A surface that mixes charged side chains with small hydrophobic patches poses a chemical problem: a binder must cover the nonpolar atoms without leaving buried charges unpaired. The target here was small ribosomal subunit protein bS6 from an unclassified member of candidate division Zixibacteria, and the binder was a nanobody. All structures and outcomes were computed predictions, untested by experiment.

Target sequence: MRTYELTFILNPNLDEETVSAEIKKIEDQIKSLNGKVLEIQPLGLRSLTYEIKKHRQGNYITIYYEAEPGVSTQIENTMKLNESILRFLTIVLRPSEYTRKEKEEKETPQPESSE

Starting nanobody: QVQLVESGGGLVQAGDSLRLACAASGIRSNFFNEGWFRQAPGKEREYIARISLIVGKTYYADSVKGRYTISRDNAKNTAYLQMNSLKPEDTANYYCAASRTLEKPESESEVDYWGQGTQVTVSS

Predicted structure:
């Protein structure tokens, strides 16, 4: 099991129903490959560093998930064929990196201090 | 665990404005939808407004359209409800709500987290 950070950029003109369906498709594929979705962060409409398919903005979404090695490649292969997705990037996180990205409400987020 | 805290309620006169806030705290948010419901004395809880976090659009019930505006400050993780041209009929306990699903986004049955409520009273 490894932890992945998948960030993908959707066409900014998609309606809510379509965006929701795109997120659900990725979520369902992760689950069908015995992965576990940890968190979905809608990051909102943002400017692109460069124009992609004549868009200067994109709708950014990040999914954190756990899966066996090889699952991320299958998810990405599906995304390559999806015209609604402008770009995506998967990063493999070290075990501690996802925990640190969670804003645990404690002055001491290190394991040594939560007793 | 997510905690929602409303503030800004009070007693006002008809025609006045009031701004409610809903501050969210806790570990990790998986919300796609944030919104407001209200419950008048002796009535069922009623949907009034929502903001979709996955597309950034706002939606309103017909009873408040044109008078209420929902917004969000992402840096403060806080949603706001600006209420203008208040009427005695707007007197209610106001609840902020958050959910992960968009299947029935105006339904209280799909709400995952509720605030404790803040009272708004509009005198004639």
């Amino acid at each position: 099991m490894r932890t992945y950070e998948l960030t993908f950029i959707l066409n900014p003109n998609l309606d809510e129903e379509t965006v929701s369906a795109e997120i659900k498709k990725i979520e369902d594929q992760i689950k069908s490959l015995n992965g576990k979705v940890l968190e979905i962060q809608p990051l909102g409409l943002r400017s692109l560093t460069y124009e992609i398919k004549k868009h200067r903005q994109g709708n950014y979404i990040t999914i954190y998930y756990e899966a066996e090695p090889g699952v991320s490649t299958q998810i990405e292969n599906t995304m390559k064929l999806n015209e609604s997705i402008l770009r995506f990037l998967t990063i493999v996180l070290r075990p501690s990196e996802y925990t640190r990205k969670e804003k645990e409400e404690k002055e001491t987020p290190q394991p040594e201090s939560s007793e | 665990q997510v905690q929602l805290v409303e503030s800004g309620g009070g007693l006002v006169q008809a025609g006045d404005s009031l701004r409610l806030a809903c501050a969210a705290s806790g570990i990790r948010s998986n919300f796609f939808n944030e919104g407001w419901f209200r419950q008048a004395p002796g009535k069922e809880r009623e949907y009034i407004a929502r903001i979709s976090l996955i597309v950034g659009k706002t939606y309103y019930a017909d009873s408040v359209k044109g008078r209420y505006t929902i917004s969000r400050d992402n840096a403060k993780n806080t949603a706001y409800l600006q209420m203008n041209s208040l009427k005695p009929e707007d007197t209610a306990n106001y609840y902020c709500a958050a959910s992960r699903t968009l299947e029935k986004p105006e339904s209280e049955s799909e709400v995952d987290y509720w605030g404790q409520g803040t009272q708004v009273t509009v005198s004639s």

Each swap changed the nanobody, and each variant was compared with the incumbent, the best design up to that point.

## Variant 1: Ile54Leu

Ile54, in CDR2, lay against target Glu16, Val19, Ser20, Ile23 and Pro42, and its backbone hydrogen-bonded to target Asn59. I'd call Ile54Leu a predicted winner for binding, and it became the incumbent. In a shifted pose, leucine kept Val19, Ser20, Pro42 and the backbone bond. Moving the side chain's branch outward may have improved the fit despite the narrower contact.

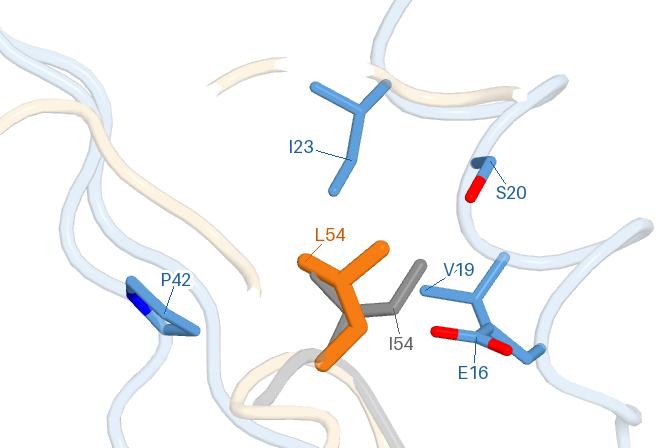
Ile54Leu is shown with the old side chain gray, the new one orange, and target Glu16, Val19, Ser20, Ile23 and Pro42 blue. In every panel, a dashed line is a polar contact in that particular model; the text follows the consensus of the predictions, so the two can differ.

## Variant 2: Leu53Tyr

Leu53, in CDR2, only grazed target Pro42. Predicted binding showed a large loss relative to the incumbent. No reliable pose emerged, perhaps because the ring was hard to accommodate in this background.

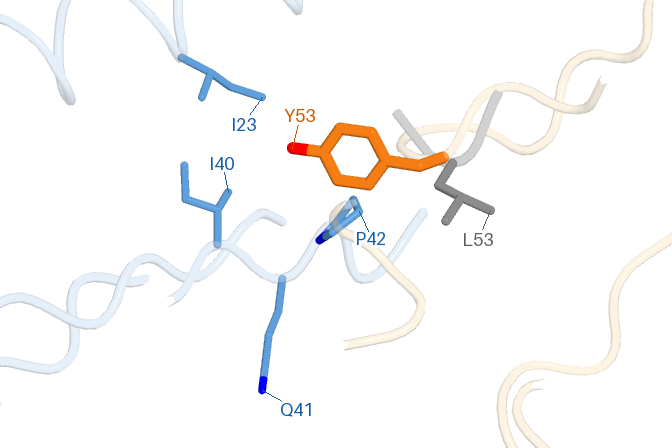
Leu53Tyr is overlaid on the earlier pose, with target Ile23, Ile40, Gln41 and Pro42.

## Variant 3: Val111Tyr

Val111, in CDR3, had no consistent target contact. The variant's predicted affinity stayed about level, and the incumbent remained. Tyrosine found no steady partner either, but the pose moved. Binder Ser29 met target Glu39, binder Asn30 and Tyr59 gained hydrogen bonds to target Ile40 and Glu16 respectively, and binder Leu54 left target Pro42. These changes may have cancelled out.

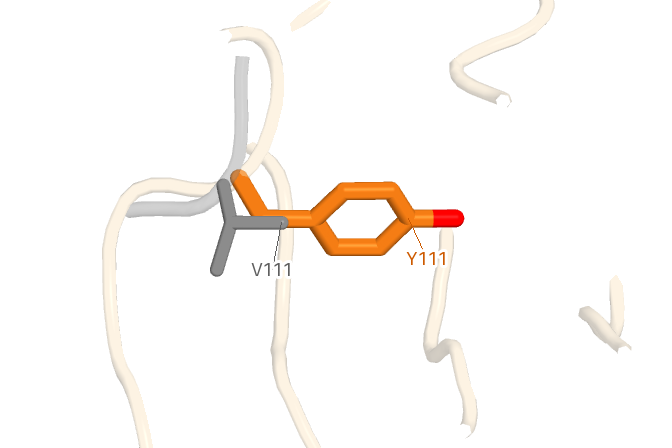
Val111Tyr is shown with the old binder overlaid on the new pose and no target residue close enough to draw.

## Variant 4: Ile27His and Ser52Tyr

Ile27, in CDR1, touched target Glu102, while Ser52, in CDR2, hydrogen-bonded to target Glu16. I'd call this pair a heavy loser for predicted binding. The nanobody could not be placed confidently. Tyrosine may have been too long to reproduce serine's bond, though neither swap was tested alone.

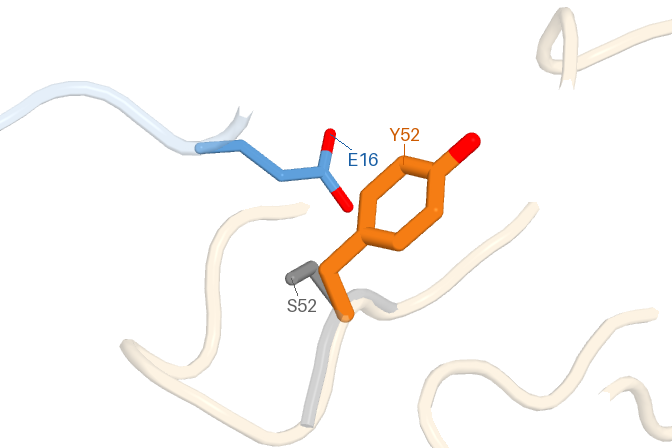
Ser52Tyr is overlaid on the earlier pose beside target Glu16.

## Variant 5: Arg28Ile and Phe32His

In CDR1, Arg28 formed a salt bridge with target Glu39, and Phe32 rested on target Ile40. Modelled binding fell far below the incumbent's, with no dependable pose. Removing a charge pair, making a hydrophobic contact more polar, or both could have been responsible.

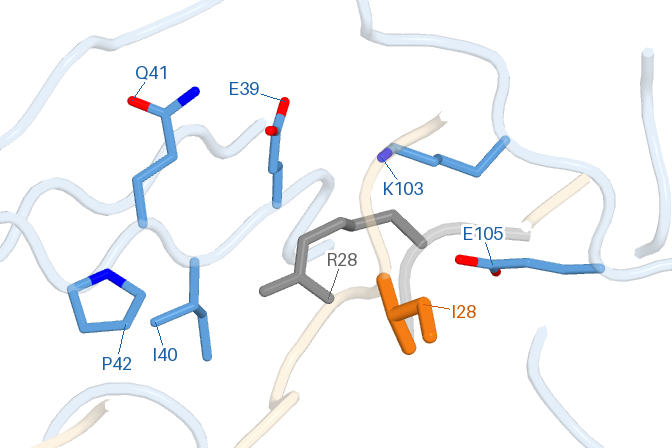
Arg28Ile is shown with target Glu39, Ile40, Gln41, Pro42, Lys103 and Glu105.

## Variant 6: Phe32Asn and Asn33Asp

Phe32 covered target Ile40, and its CDR1 neighbour Asn33 brushed target Glu16. Expected affinity sank far below the incumbent's, and the pose was uncertain. Asparagine probably offered too little nonpolar surface, while aspartate may have repelled Glu16.

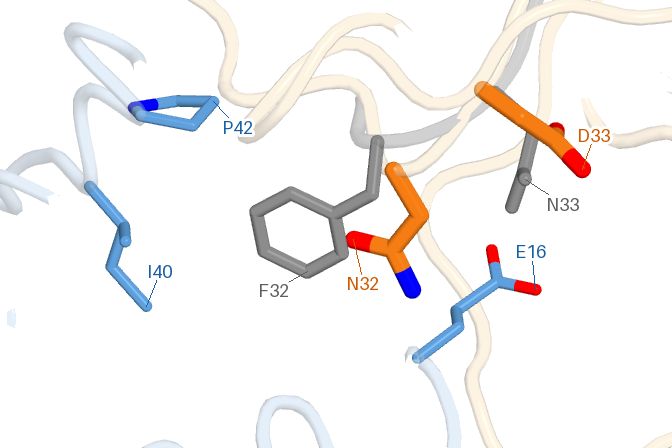
Phe32Asn and Asn33Asp are overlaid on the earlier pose, with target Glu16, Ile40 and Pro42.

## Variant 7: Leu102Lys

Leu102, in CDR3, leaned on Ser20 and Lys24 of the target helix. I'd call Leu102Lys a predicted loser by a wide margin. No convincing complex formed. This lone swap plausibly sacrificed hydrophobic packing while bringing a positive charge near Lys24.

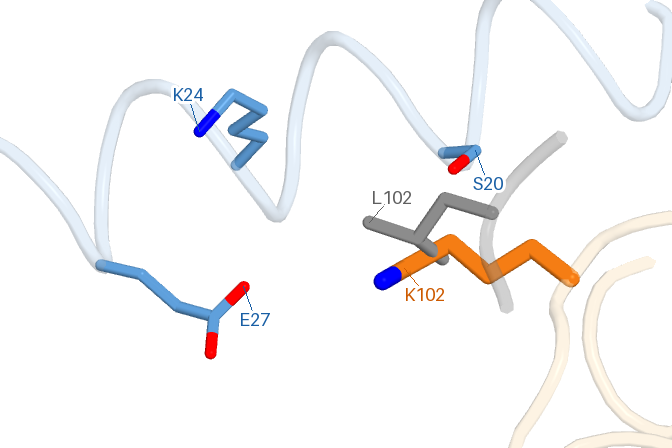
Leu102Lys is shown with target Ser20, Lys24 and Glu27.

## Variant 8: Asn30Leu, Ser52His, Tyr59Asp and Leu102Asn

Asn30, in CDR1, touched target Glu39 and hydrogen-bonded to the backbone of target Ile40. In CDR2, Ser52 bonded to target Glu16, which Tyr59 skimmed, while Leu102 in CDR3 met target Ser20 and Lys24. The result for computed binding was a large loss, without a trustworthy pose. Lost hydrogen bonds, poorer packing and an acid near Glu16 were all possible causes.

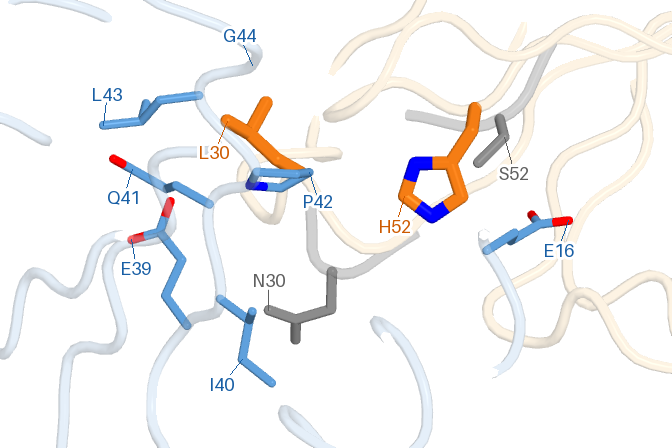
Asn30Leu and Ser52His are overlaid on the earlier pose, with target Glu16 and Glu39 through Gly44.

## Variant 9: Asn33Phe, Val55Asn, Leu102Thr and Pro105Leu

Asn33 lightly touched target Glu16, and Val55, in CDR2, sat against target Glu16 and Val19. In CDR3, Leu102 contacted target Ser20 and Lys24, while Pro105 had no regular partner. Predicted affinity dropped far below the incumbent's, and placement was unreliable. Polar replacements at 55 and 102 may have loosened packing on the helix, but no swap could be singled out.

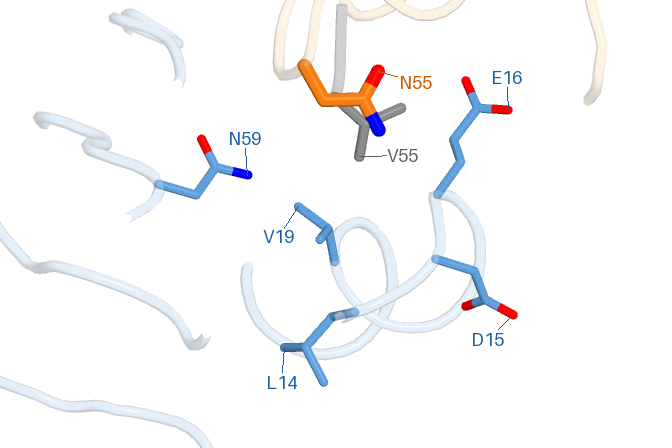
Val55Asn is overlaid on the earlier pose, with target Leu14, Asp15, Glu16, Val19 and Asn59.

## Variant 10: Ser29Val and Phe32Glu

In CDR1, Ser29 grazed target Glu39 and Ile40, and Phe32 lay on Ile40. I'd call these swaps a severe loser for modelled binding. The pose was unresolved. A carboxylate probably suited the hydrophobic patch poorly, although valine may have contributed.

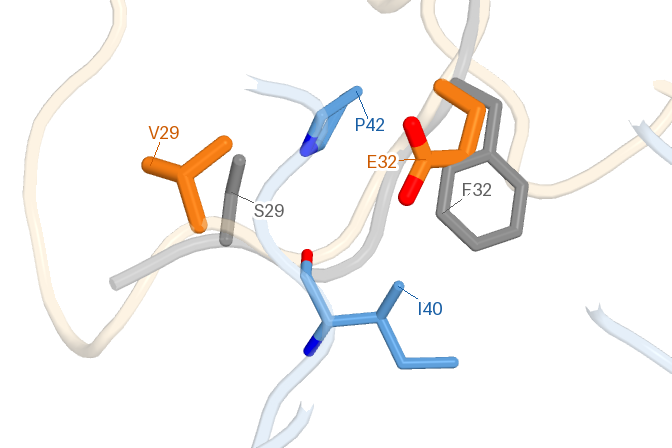
Phe32Glu and Ser29Val are overlaid on the earlier pose, with target Ile40 and Pro42.

## Variant 11: Ser29Tyr

Ser29, at the fringe of target Glu39 and Ile40, was now changed alone. Predicted binding showed a large loss against the incumbent. The pose shifted, and tyrosine merely brushed Ile40. These contacts did not explain so large an effect.

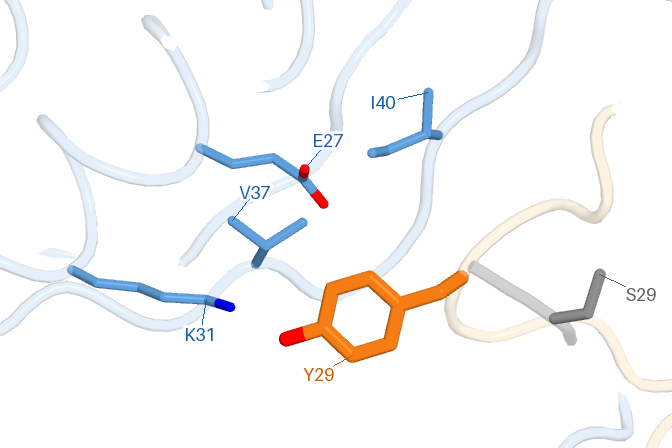
Ser29Tyr is shown with target Glu27, Lys31, Val37 and Ile40.

## Variant 12: Phe32Ile and Gly56Ser

Phe32 rested on target Ile40, whereas Gly56, in CDR2, made no lasting contact. Expected affinity rose far above the incumbent's, and both swaps were carried forward.

In the new pose, Ile32 sat against target Pro42, and Ser56 skimmed target Gly44 and Leu45. Binder Ser29 hydrogen-bonded to target Gln41, the backbone of binder Leu102 bonded to target Ser20, and binder Glu103 formed a salt bridge with target Lys24. Binder Ile27 and Leu54 left target Glu102 and Pro42, respectively. A smaller hydrophobe at 32 may have let the loops settle into these polar contacts, but the credit belonged to the pair.

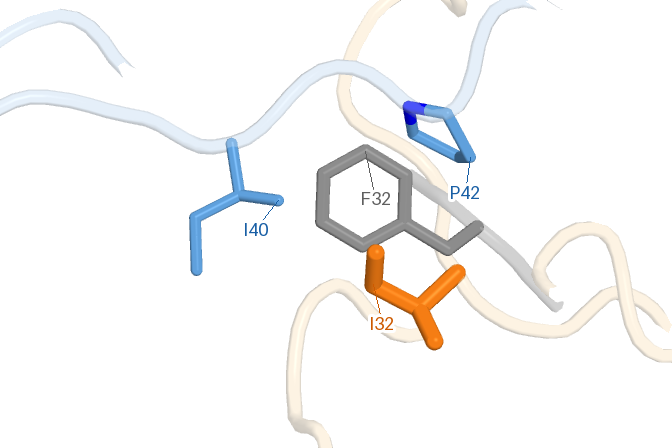
Phe32Ile is shown with the old binder overlaid on the new pose, beside target Ile40 and Pro42.

## Variant 13: Leu53Tyr and Pro105Gly

Leu53 now pressed against target Pro42, while Pro105 still lacked a steady contact. I'd call this combination a heavy predicted loser. No confident placement emerged. Added bulk in CDR2 or greater flexibility in CDR3 may have unsettled this background.

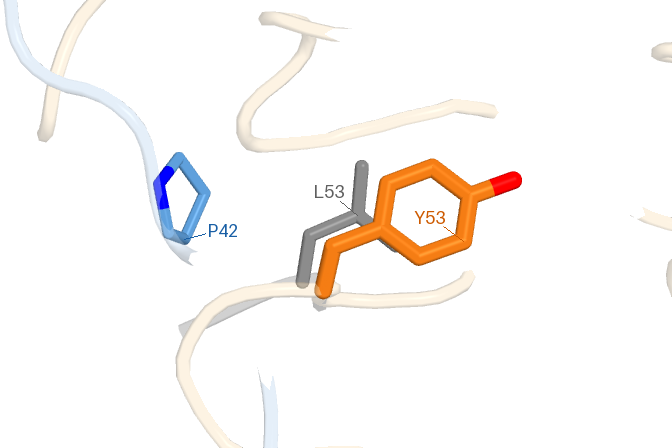
Leu53Tyr is overlaid on the earlier pose beside target Pro42.

## Variant 14: Ile32Asp and Ser52Arg

Ile32 touched target Pro42, and Ser52 hydrogen-bonded to target Glu16. Computed binding suffered a large loss, with no reliable pose. Aspartate probably matched proline's nonpolar ring badly, and arginine, despite complementing Glu16 in charge, may have been too large.

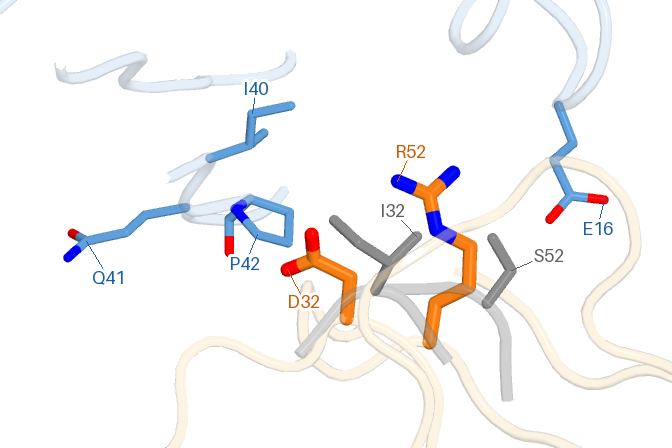
Ser52Arg and Ile32Asp are overlaid on the earlier pose, with target Glu16, Ile40, Gln41 and Pro42.

## Variant 15: Leu53Tyr

Leu53, lying against target Pro42, was swapped alone in the current incumbent. Predicted affinity sank steeply. In a shifted pose, tyrosine scarcely reached Pro42, and binder Ser29 lost its bond to target Gln41. The ring may have displaced CDR1 indirectly.

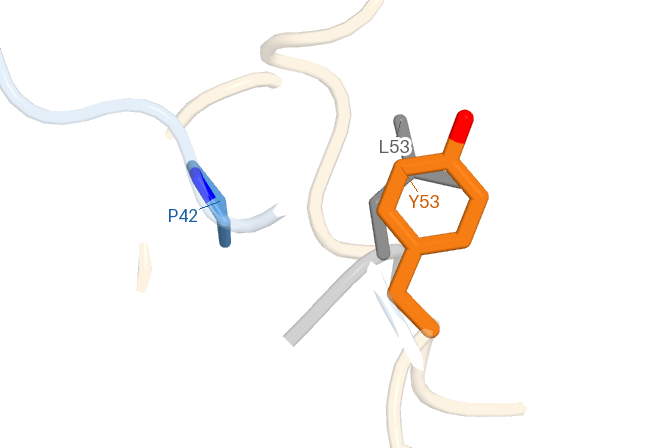
Leu53Tyr is shown beside target Pro42.

## Variant 16: Leu53Tyr, Pro105Gly, Ser107Lys and Val111Tyr

Leu53 contacted target Pro42, while Pro105, Ser107 and Val111, all in CDR3, had no consistent target partners. I'd call this set a predicted winner, and it became the incumbent.

The pose moved, with Tyr53 resting on Pro42 and the new CDR3 residues still making no steady contact. Binder Leu102 gained target Ile40, binder Leu54 left target Val19, and the salt bridge from binder Glu103 to target Lys24 disappeared. Only Ser107Lys and Val111Tyr distinguished this design from variant 13, so together they reversed that outcome. They may have reshaped CDR3, though the contacts did not establish a mechanism.

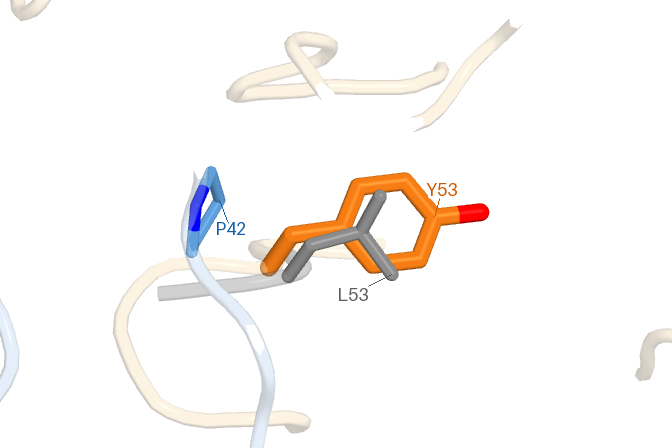
Leu53Tyr is shown with target Pro42.

## The resulting design

Variant 16 was the best overall, with a confidently modelled interface and far better predicted binding than the start. It carried Phe32Ile, Leu53Tyr, Ile54Leu, Gly56Ser, Pro105Gly, Ser107Lys and Val111Tyr.

Final nanobody: QVQLVESGGGLVQAGDSLRLACAASGIRSNFINEGWFRQAPGKEREYIARISYLVSKTYYADSVKGRYTISRDNAKNTAYLQMNSLKPEDTANYYCAASRTLEKGEKESEYDYWGQGTQVTVSS

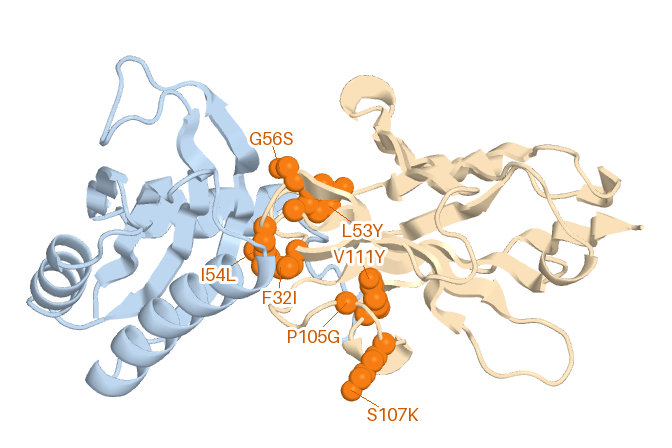
The whole final complex is shown with the target pale blue, the binder pale orange, and side chains that differ from the start as orange spheres.

The predictions favored hydrophobic packing supported by well-placed polar groups. On the target helix, Glu16 took a salt bridge from binder Arg50 and a hydrogen bond from the small Ser52. Aliphatic binder residues covered the helix too: Leu54 met Ser20, Val55 met Glu16 and Val19, and Leu102 spanned Ile23, Lys24 and the adjoining strand's Ile40. The backbones of Leu54 and Leu102 bonded to target Asn59 and Ser20, respectively.

Along that strand, the predictions favored short polar residues, with binder Ser29 and Asn30 bonding to target Gln41 and Glu39, and a compact hydrophobe at binder position 32 against target Pro42. Binder Ile27 added contact with target Glu104 and Glu105.

The binder changes to avoid were tyrosine at 29 and lysine at 102, along with, on the weaker evidence of combined swaps, bulky residues at 52 and polar or charged ones at 32, 55 and 102. Tyrosine at 53 was favored only alongside the full set of CDR3 swaps at 105, 107 and 111, and otherwise the predictions preferred leucine.